Shaping an antibody against a charged and aromatic site on an aldolase

How does an antibody hold on to a surface where arginines and lysines sit among aromatic rings? Charged groups are costly to take out of water without a polar partner, while rings prefer close, nonpolar company. A mostly helical site on 2,4-dihydroxyhept-2-ene-1,7-dioic acid aldolase from Pseudomonadales poses both problems at once. Every structure and binding effect described here is computed rather than measured.

The target sequence: MLTSHADVTTPDGARYLKRLCNHFAHKLPVELSEDRGVLRFDFGTCYLHADAAALHLKAEAADGEALARLQQVVVSHLDRFAWKEGQLPVEWR

The starting antibody Fv: VH: QVQLQQSGPRLVRPSQTLSLTCAISGDSVSNTDFAWSWIRQSPSRGLEWLGRTLSKGTWNNYYAVSVKSRITVNPDTSRNQFTLQLNSVTPEDTALYYCARMGTVDDDPPIPDYWGQGTLVTVSS VL: QSALTQPASVSGSPGQSITISCTGTSSDPFVYDIISWYQQHPDKAPKVLLYDNSKRISGVSSRFSGSKSGNTASLTISGLQAEDQADYHCSSFVSLDKFVFGGGTKLTVL

Predicted starting complex, target first:
Amino acid sequence: MLTSHADVTTPDGARYLKRLCNHFAHKLPVELSEDRGVLRFDFGTCYLHADAAALHLKAEAADGEALARLQQVVVSHLDRFAWKEGQLPVEWR
Amino acid sequence: QVQLQQSGPRLVRPSQTLSLTCAISGDSVSNTDFAWSWIRQSPSRGLEWLGRTLSKGTWNNYYAVSVKSRITVNPDTSRNQFTLQLNSVTPEDTALYYCARMGTVDDDPPIPDYWGQGTLVTVSS
Amino acid sequence: QSALTQPASVSGSPGQSITISCTGTSSDPFVYDIISWYQQHPDKAPKVLLYDNSKRISGVSSRFSGSKSGNTASLTISGLQAEDQADYHCSSFVSLDKFVFGGGTKLTVL
């Protein structure tokens, strides 16, 4: 199981977390609370946590191709929901 | 009530620059909650989004790939308006041009909620 | 060629329900996952009816409803009225530099 993390600096992390989870809730298994979320894709799982300064992401998948696919799906959706901020920097580590 | 009033020439020669202006009342071009867009409509291609400008820290501009090399959308805060400039036009740029405000009540994702009256621009010799 | 395909025309009689489809033809799911709908009467700018697939703009009649299944979004107009005769468009905000419209559908009320 491969994992990666990203910390996305934004004051609006909780709003994006909620929008991401609500968007996927009718498509895949989703857990959502005020400041945490889980998106369970067939190819991997993304854990989300928001605080006042950032949206924290943890991506988890069986191999490197699945991990990259998961990262791309999450970032692409974040870009659309955060469109007013423009392209938010996301550095996966 | 937000209103968008368009102005600009209706005939442009090939290879010239198409320039249109959209004056805003009832809102500000600097409103960080909304972007300001140009959209055109032709019988052959239907509605096409061309680009937008948004004030957030600085002016953030995004353009459709099909016109990115030729388009500029400029805000003018002193006149509360924004302009379209489309360089090197051809007859394929003949269309009904609209300006529009983009955003939503829910702030996500954006839609064009207020539109100008439209300006039919013909590109012809 | 639009990545969102609509029928060129549909027709119905007063009081009927009709449905207008908007189908994604791209392999990119962002083309069809969040759809907005517009009504455009002759010589007028489009007017937003629905956004986020099914949410009505304030003041839009509940006769207009939206749904989505797979790569196809649908606008349904119930209790069809003469004033519903217009062109209808769908759209999607695909990415920061890509906002697409469907080809449009002419609705005729017979």

Numbering runs sequentially along each chain and follows no antibody scheme. Antibody residues are marked VH or VL, and unmarked residues belong to the target. Each variant is made from, and compared with, the parent sequence, meaning the best design up to that point.

Q: VH D108, in CDR-H3, forms a salt bridge with the target's R19. Does the VH D108E variant retain, exceed, or fall short of the binding of the parent sequence?

A: It is predicted to fall far short. The complex has no reliable modelled arrangement, so there are no new contacts to read. Glutamate keeps the charge and adds a methylene, which suggests that the extra length is the trouble.

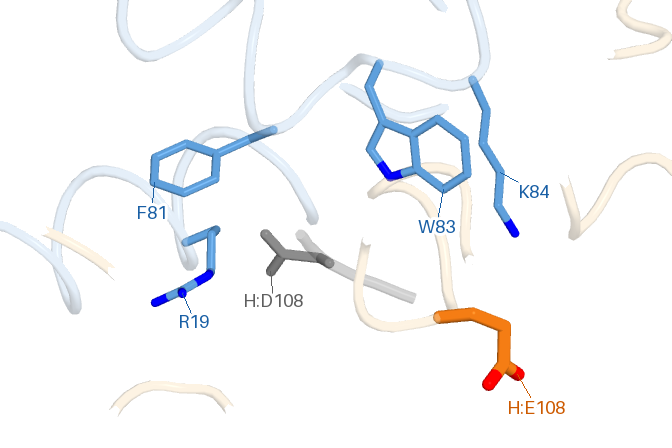
VH D108E laid onto the parent's pose near R19, F81, W83 and K84, with the old side chain gray, the new one orange and target residues blue. In every panel, a dashed line is a polar contact in that particular model; the discussion ignores those that don't recur across predictions.

Q: VL D33, in CDR-L1, hydrogen bonds to H23 and pairs with the charge of R80. Does VL D33Y make the antibody stickier to the target?

A: No, it is predicted to be much less sticky, and its placement on the target is uncertain. Tyrosine replaces a compact acid with a large neutral ring, probably a poor partner for the arginine.

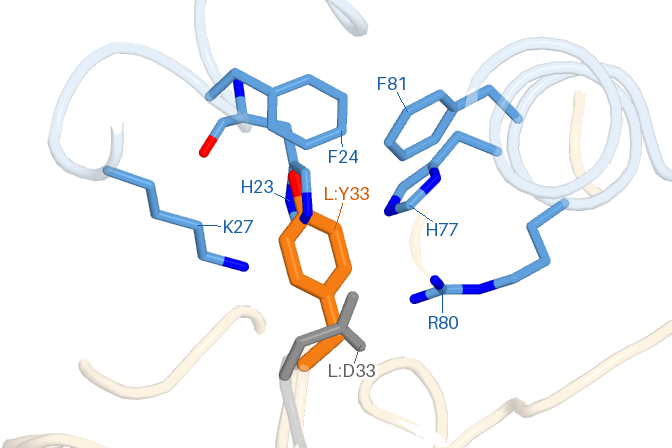
VL D33Y laid onto the parent's pose, near target residues H23, F24, K27, H77, R80 and F81.

Q: VL D52, in CDR-L2, also makes a salt bridge with R19. Is VL D52G better, worse, or the same as the parent sequence for binding?

A: About the same, by prediction. Glycine makes no lasting contact with the target, so this salt bridge appears dispensable, perhaps because water can solvate the arginine instead. The parent sequence keeps its aspartate.

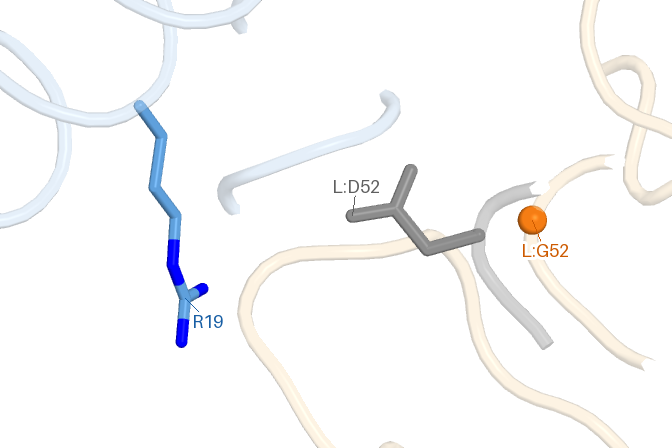
VL D52G beside the target's R19.

Q: VL D52I trades that same partner of R19 for a branched hydrocarbon. Does it retain, exceed, or fall short of the parent's binding?

A: Computed binding falls far short, with no trustworthy pose to inspect. Since glycine is tolerated, the lost charge alone is an unlikely cause. More plausibly, isoleucine crowds the site or puts a greasy group where a polar one, or water, fits better.

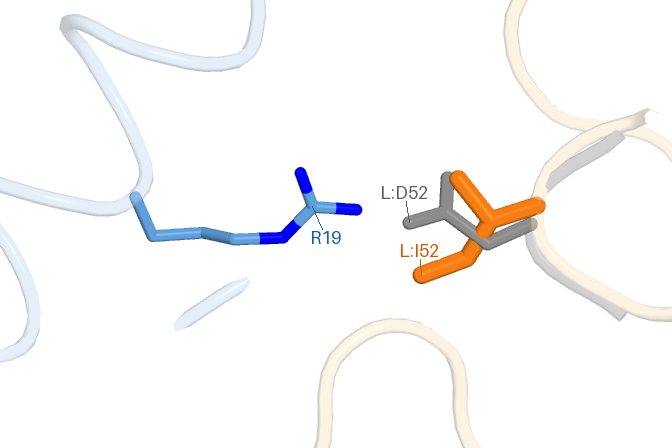
VL D52I laid onto the parent's pose beside the target's R19.

Q: VL D33Q puts an amide in place of the acid that engages H23 and R80. Does it make the antibody stickier?

A: No, far less sticky in the prediction, and no dependable complex emerges. Glutamine can still hydrogen bond, but it is longer and uncharged, so polarity alone seems insufficient here.

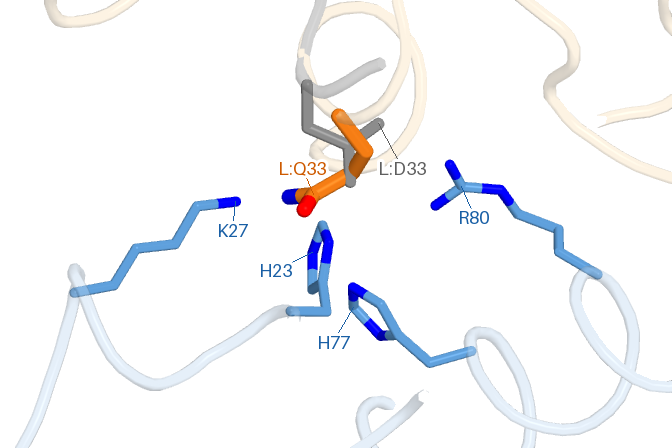
VL D33Q overlaid on the parent's pose, with target residues H23, K27, H77 and R80.

Q: VL D33F offers H23 and R80 a plain aromatic ring in place of their aspartate partner. Is it better, worse, or the same for binding?

A: Much worse, as computed, again without a settled pose. Tyrosine, glutamine and phenylalanine all remove the charge and add size. The position likely favors a short acid, though these swaps cannot separate the two effects.

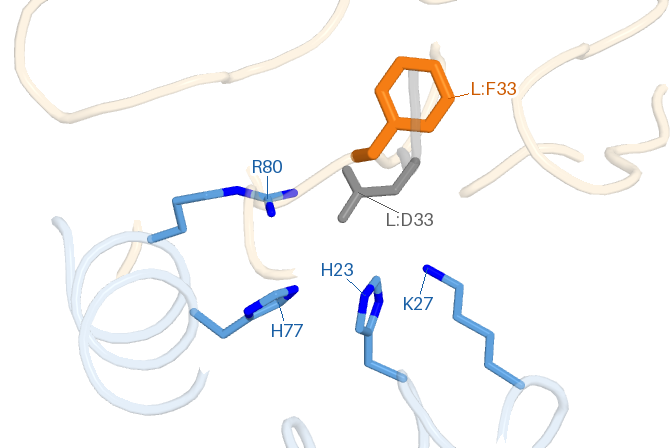
VL D33F overlaid on the parent's pose, with target residues H23, K27, H77 and R80.

Q: VH D108Y replaces the CDR-H3 aspartate bridged to R19 with an aromatic side chain. Does binding hold, rise above the parent's, or fall short?

A: It is expected to fall far short, and the antibody cannot be placed with confidence. Together with the glutamate result, this points to limited room for anything larger than aspartate.

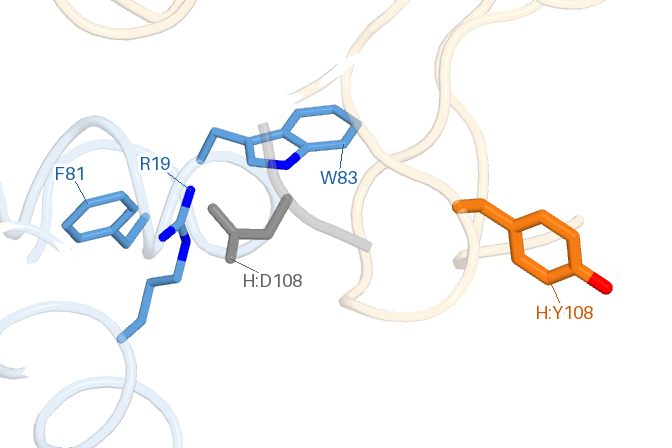
VH D108Y laid onto the parent's pose, near target residues R19, F81 and W83.

Q: VH T104, in CDR-H3, has no consistent contact with the target. Does VH T104S make the antibody stickier?

A: Yes, it is predicted to be much stickier, and the swap joins the parent sequence. The serine hydrogen bonds to W83. Elsewhere, VH P109 settles against R80 and VL F30 gains a backbone hydrogen bond to R80, while VH D33 loses its backbone hydrogen bond to K84. Serine is threonine without the methyl group, and removing it may let the hydroxyl reach the tryptophan and the loop sit more snugly.

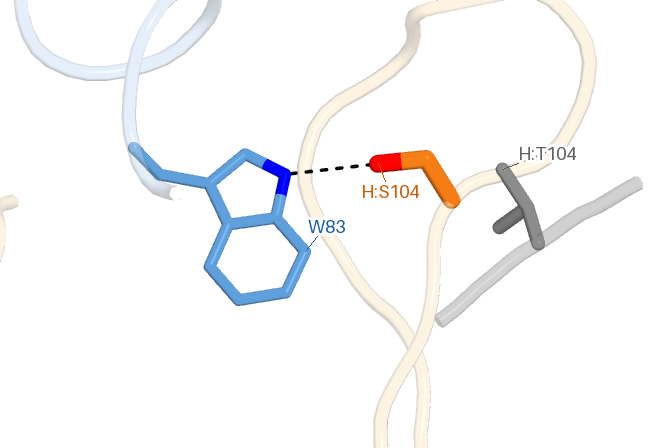
VH T104S beside the target's W83.

Q: On the heavy chain, VH D33 in CDR-H1 forms a salt bridge with K84. Is VH D33Y better, worse, or the same as the parent sequence?

A: Worse, according to the prediction. The tyrosine only grazes K84, and that probably cannot repay the loss of the charge pair.

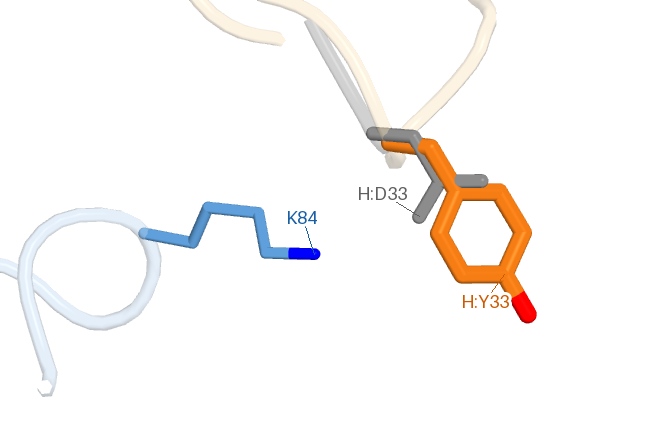
VH D33Y beside the target's K84.

Q: VL F30, in CDR-L1, rests against V73, S76, H77 and R80, with a backbone hydrogen bond to R80. Does VL F30W retain, exceed, or fall short of the parent's binding?

A: Its modelled binding exceeds the parent's, and the swap is carried forward. Tryptophan keeps the V73 contact and the backbone bond, but its packing shifts to F24, K27, L28 and F41. Nearby, VL V31 gains a backbone hydrogen bond to R80, and VL D33 picks up a hydrogen bond to H23 and a salt bridge with K27. The larger ring seems to reach a mostly hydrophobic patch that phenylalanine misses.

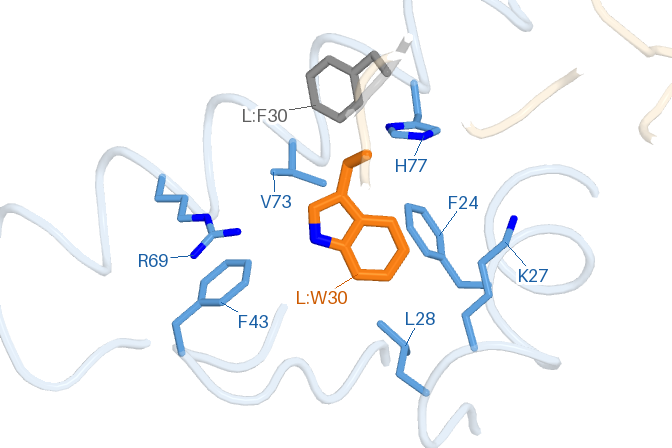
VL F30W with the old binder laid onto the new pose, among target residues F24, K27, L28, F43, R69, V73 and H77.

Q: Next door, VL V31 meets the target through its backbone hydrogen bond to R80. Does VL V31Y make the antibody stickier?

A: No, it is predicted to be about equally sticky, so valine stays. The backbone bond survives, as it can with many side chains. VH D107 now leans on R19 and VL F93 gains a backbone hydrogen bond to R80, but these additions bring no clear computed benefit.

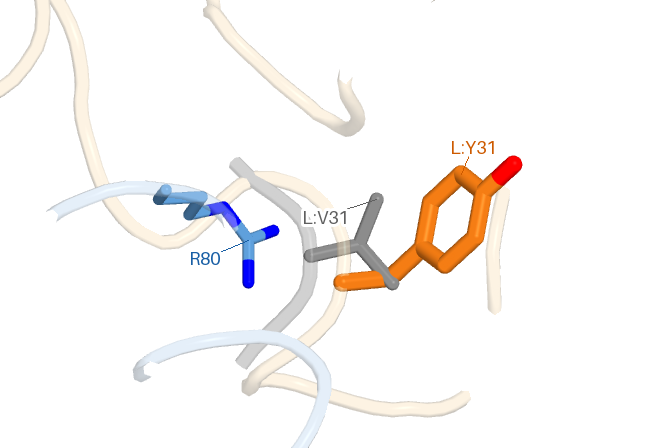
VL V31Y beside the target's R80.

Q: VH P109, in CDR-H3, lies against R80 and F81. Is VH P109L better, worse, or the same for binding?

A: Far worse, by prediction. Leucine still touches both residues, but VL W30 loses F24, K27 and L28 and picks up S76. Proline's ring restricts the backbone, so replacing it may alter the loop and the seating of the whole antibody, with the cost appearing on the other chain.

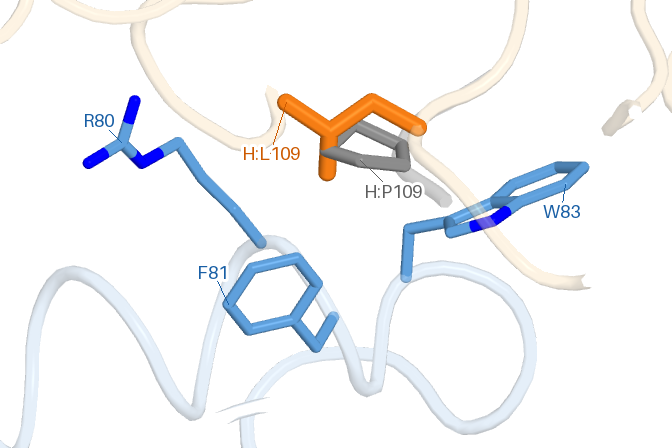
VH P109L with target residues R80, F81 and W83.

Q: VH P109Y swaps the same proline, with its R80 and F81 contacts, for tyrosine. Does it match, exceed, or fall short of the parent's binding?

A: The prediction has it falling far short. Tyrosine lies against R19 instead. VH D33 regains its backbone hydrogen bond to K84, but the VH S104 bond to W83 disappears, as do the salt bridges from VL D33 to K27 and VL D52 to R19. Both replacements disturb contacts elsewhere, which supports a structural role for the proline.

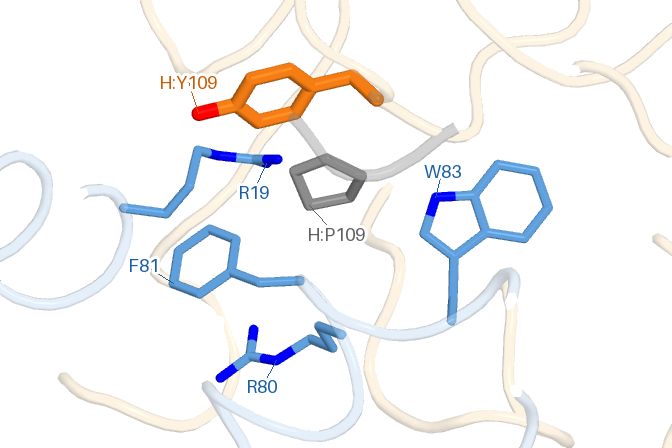
VH P109Y with target residues R19, R80, F81 and W83.

Q: VH D108G removes the side chain that bridges from CDR-H3 to R19. Does it make the antibody stickier?

A: Yes, stickier as modelled, and it becomes the parent sequence. Glycine only brushes R19, F81 and W83, but VH D106 now makes a backbone hydrogen bond to R19, and VH D107 rests against that arginine. VL K55 is no longer close to the like charge of R19, while VH P109 gives up its R80 contact. A small, flexible residue probably lets the loop refit around R19, in keeping with the poor predictions for glutamate and tyrosine in an earlier parent.

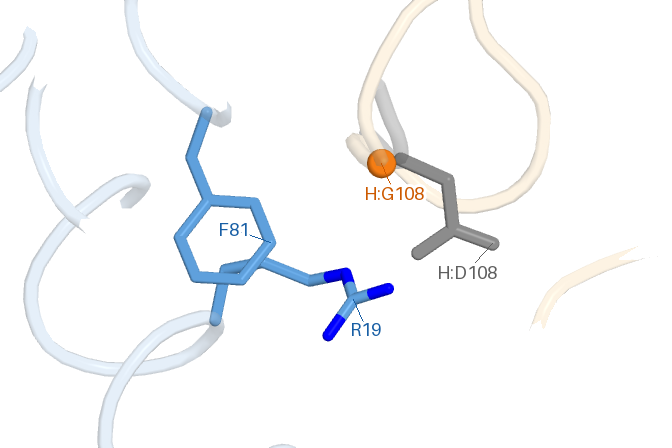
VH D108G with target residues R19 and F81.

Q: VH G108 makes only glancing contact with R19, F81 and W83. Is VH G108V better, worse, or the same as the parent sequence?

A: Predicted binding is far worse. Valine just skims W83. VH D107 comes off R19, VH P109 comes off F81, and VL D52 loses its salt bridge with R19. New contacts from VH K56 to K84 and VL F93 to R80 do not make up for it. A branched side chain likely blocks the loop shape that glycine allows.

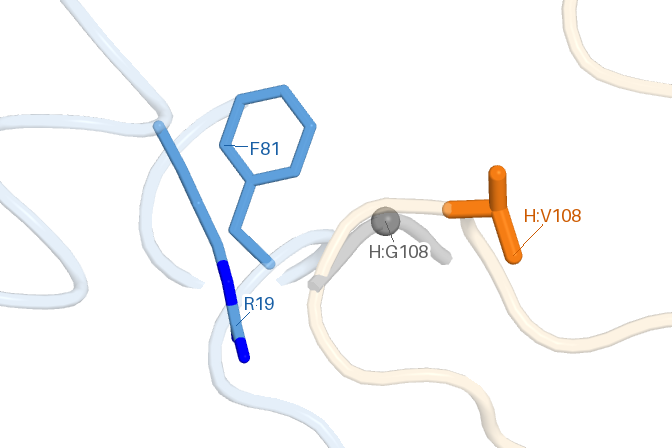
VH G108V with target residues R19 and F81.

Q: VH S104 hydrogen bonds to W83. Does VH S104L retain, exceed, or fall short of the parent's binding?

A: It is computed to fall far short. Leucine has no hydroxyl and finds no stable contact. Its neighbors rearrange: VH L54 meets W83, and backbone hydrogen bonds form from VH D107 to R19 and VH G108 to W83. Meanwhile, VH D106 loses its bond to R19 and VL D28 loses a salt bridge with R69. With threonine also behind serine, the position seems to need both small size and a hydroxyl.

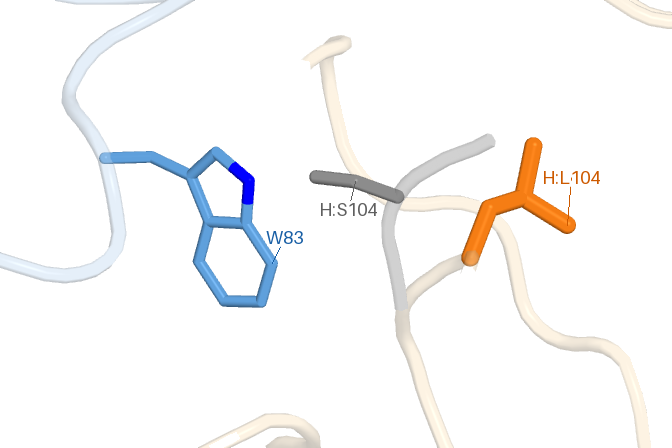
VH S104L beside the target's W83.

Q: VH A35, in CDR-H1, sits against W83. Does VH A35V make the antibody stickier?

A: No, it is expected to be much less sticky. Valine still touches W83, and VH G108 gains a backbone hydrogen bond to it, but VH S104 now rests against the tryptophan without hydrogen bonding. The added bulk may nudge the ring out of line with the serine.

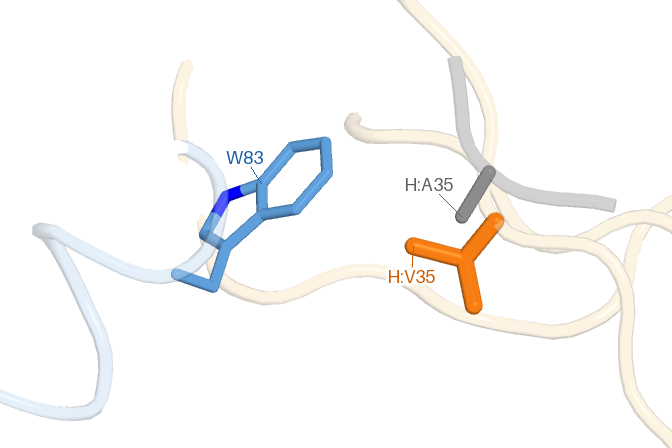
VH A35V beside the target's W83.

The best design in this series is VH T104S + VH D108G + VL F30W. It is predicted to bind far better than the starting antibody, and its interface is modelled with confidence.

Its sequence: VH: QVQLQQSGPRLVRPSQTLSLTCAISGDSVSNTDFAWSWIRQSPSRGLEWLGRTLSKGTWNNYYAVSVKSRITVNPDTSRNQFTLQLNSVTPEDTALYYCARMGSVDDGPPIPDYWGQGTLVTVSS VL: QSALTQPASVSGSPGQSITISCTGTSSDPWVYDIISWYQQHPDKAPKVLLYDNSKRISGVSSRFSGSKSGNTASLTISGLQAEDQADYHCSSFVSLDKFVFGGGTKLTVL

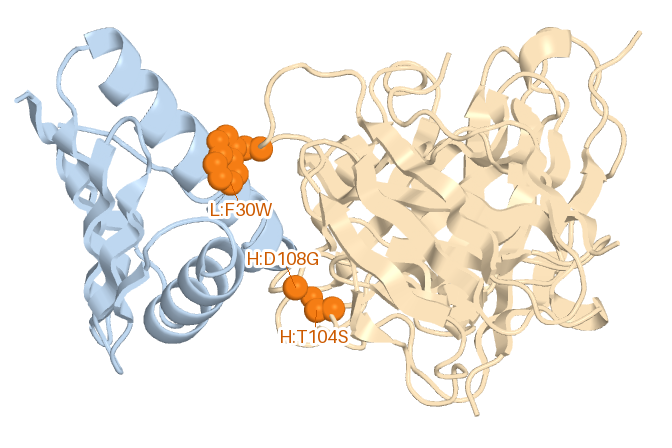
The whole final complex, with the target pale blue, the antibody pale orange and the side chains that differ from the start as orange spheres.

What does this target want from a binder? Around W83, the predictions favor a close fit from small side chains, alanine at VH 35 and serine at VH 104. VH P110, VL F93 and VL L96 also surround that tryptophan, though no variant tests them. In CDR-H3, they favor glycine at VH 108 followed by proline at VH 109, apparently to fit the loop against R19 and F81. Extra size is rewarded at VL 30, where tryptophan reaches the patch around F24, L28 and F41.

The predictions do not value all salt bridges equally. They favor keeping aspartate at VL 33, facing H23, H77 and R80, and at VH 33, facing K84. Near R19, glycine can stand in for the acid at VL 52 and improves on it at VH 108. The swaps to avoid are those that trade either position 33 aspartate for a larger neutral residue, replace VH P109, put a branched hydrophobe at VL 52, or add bulk at VH 35, VH 104 or VH 108.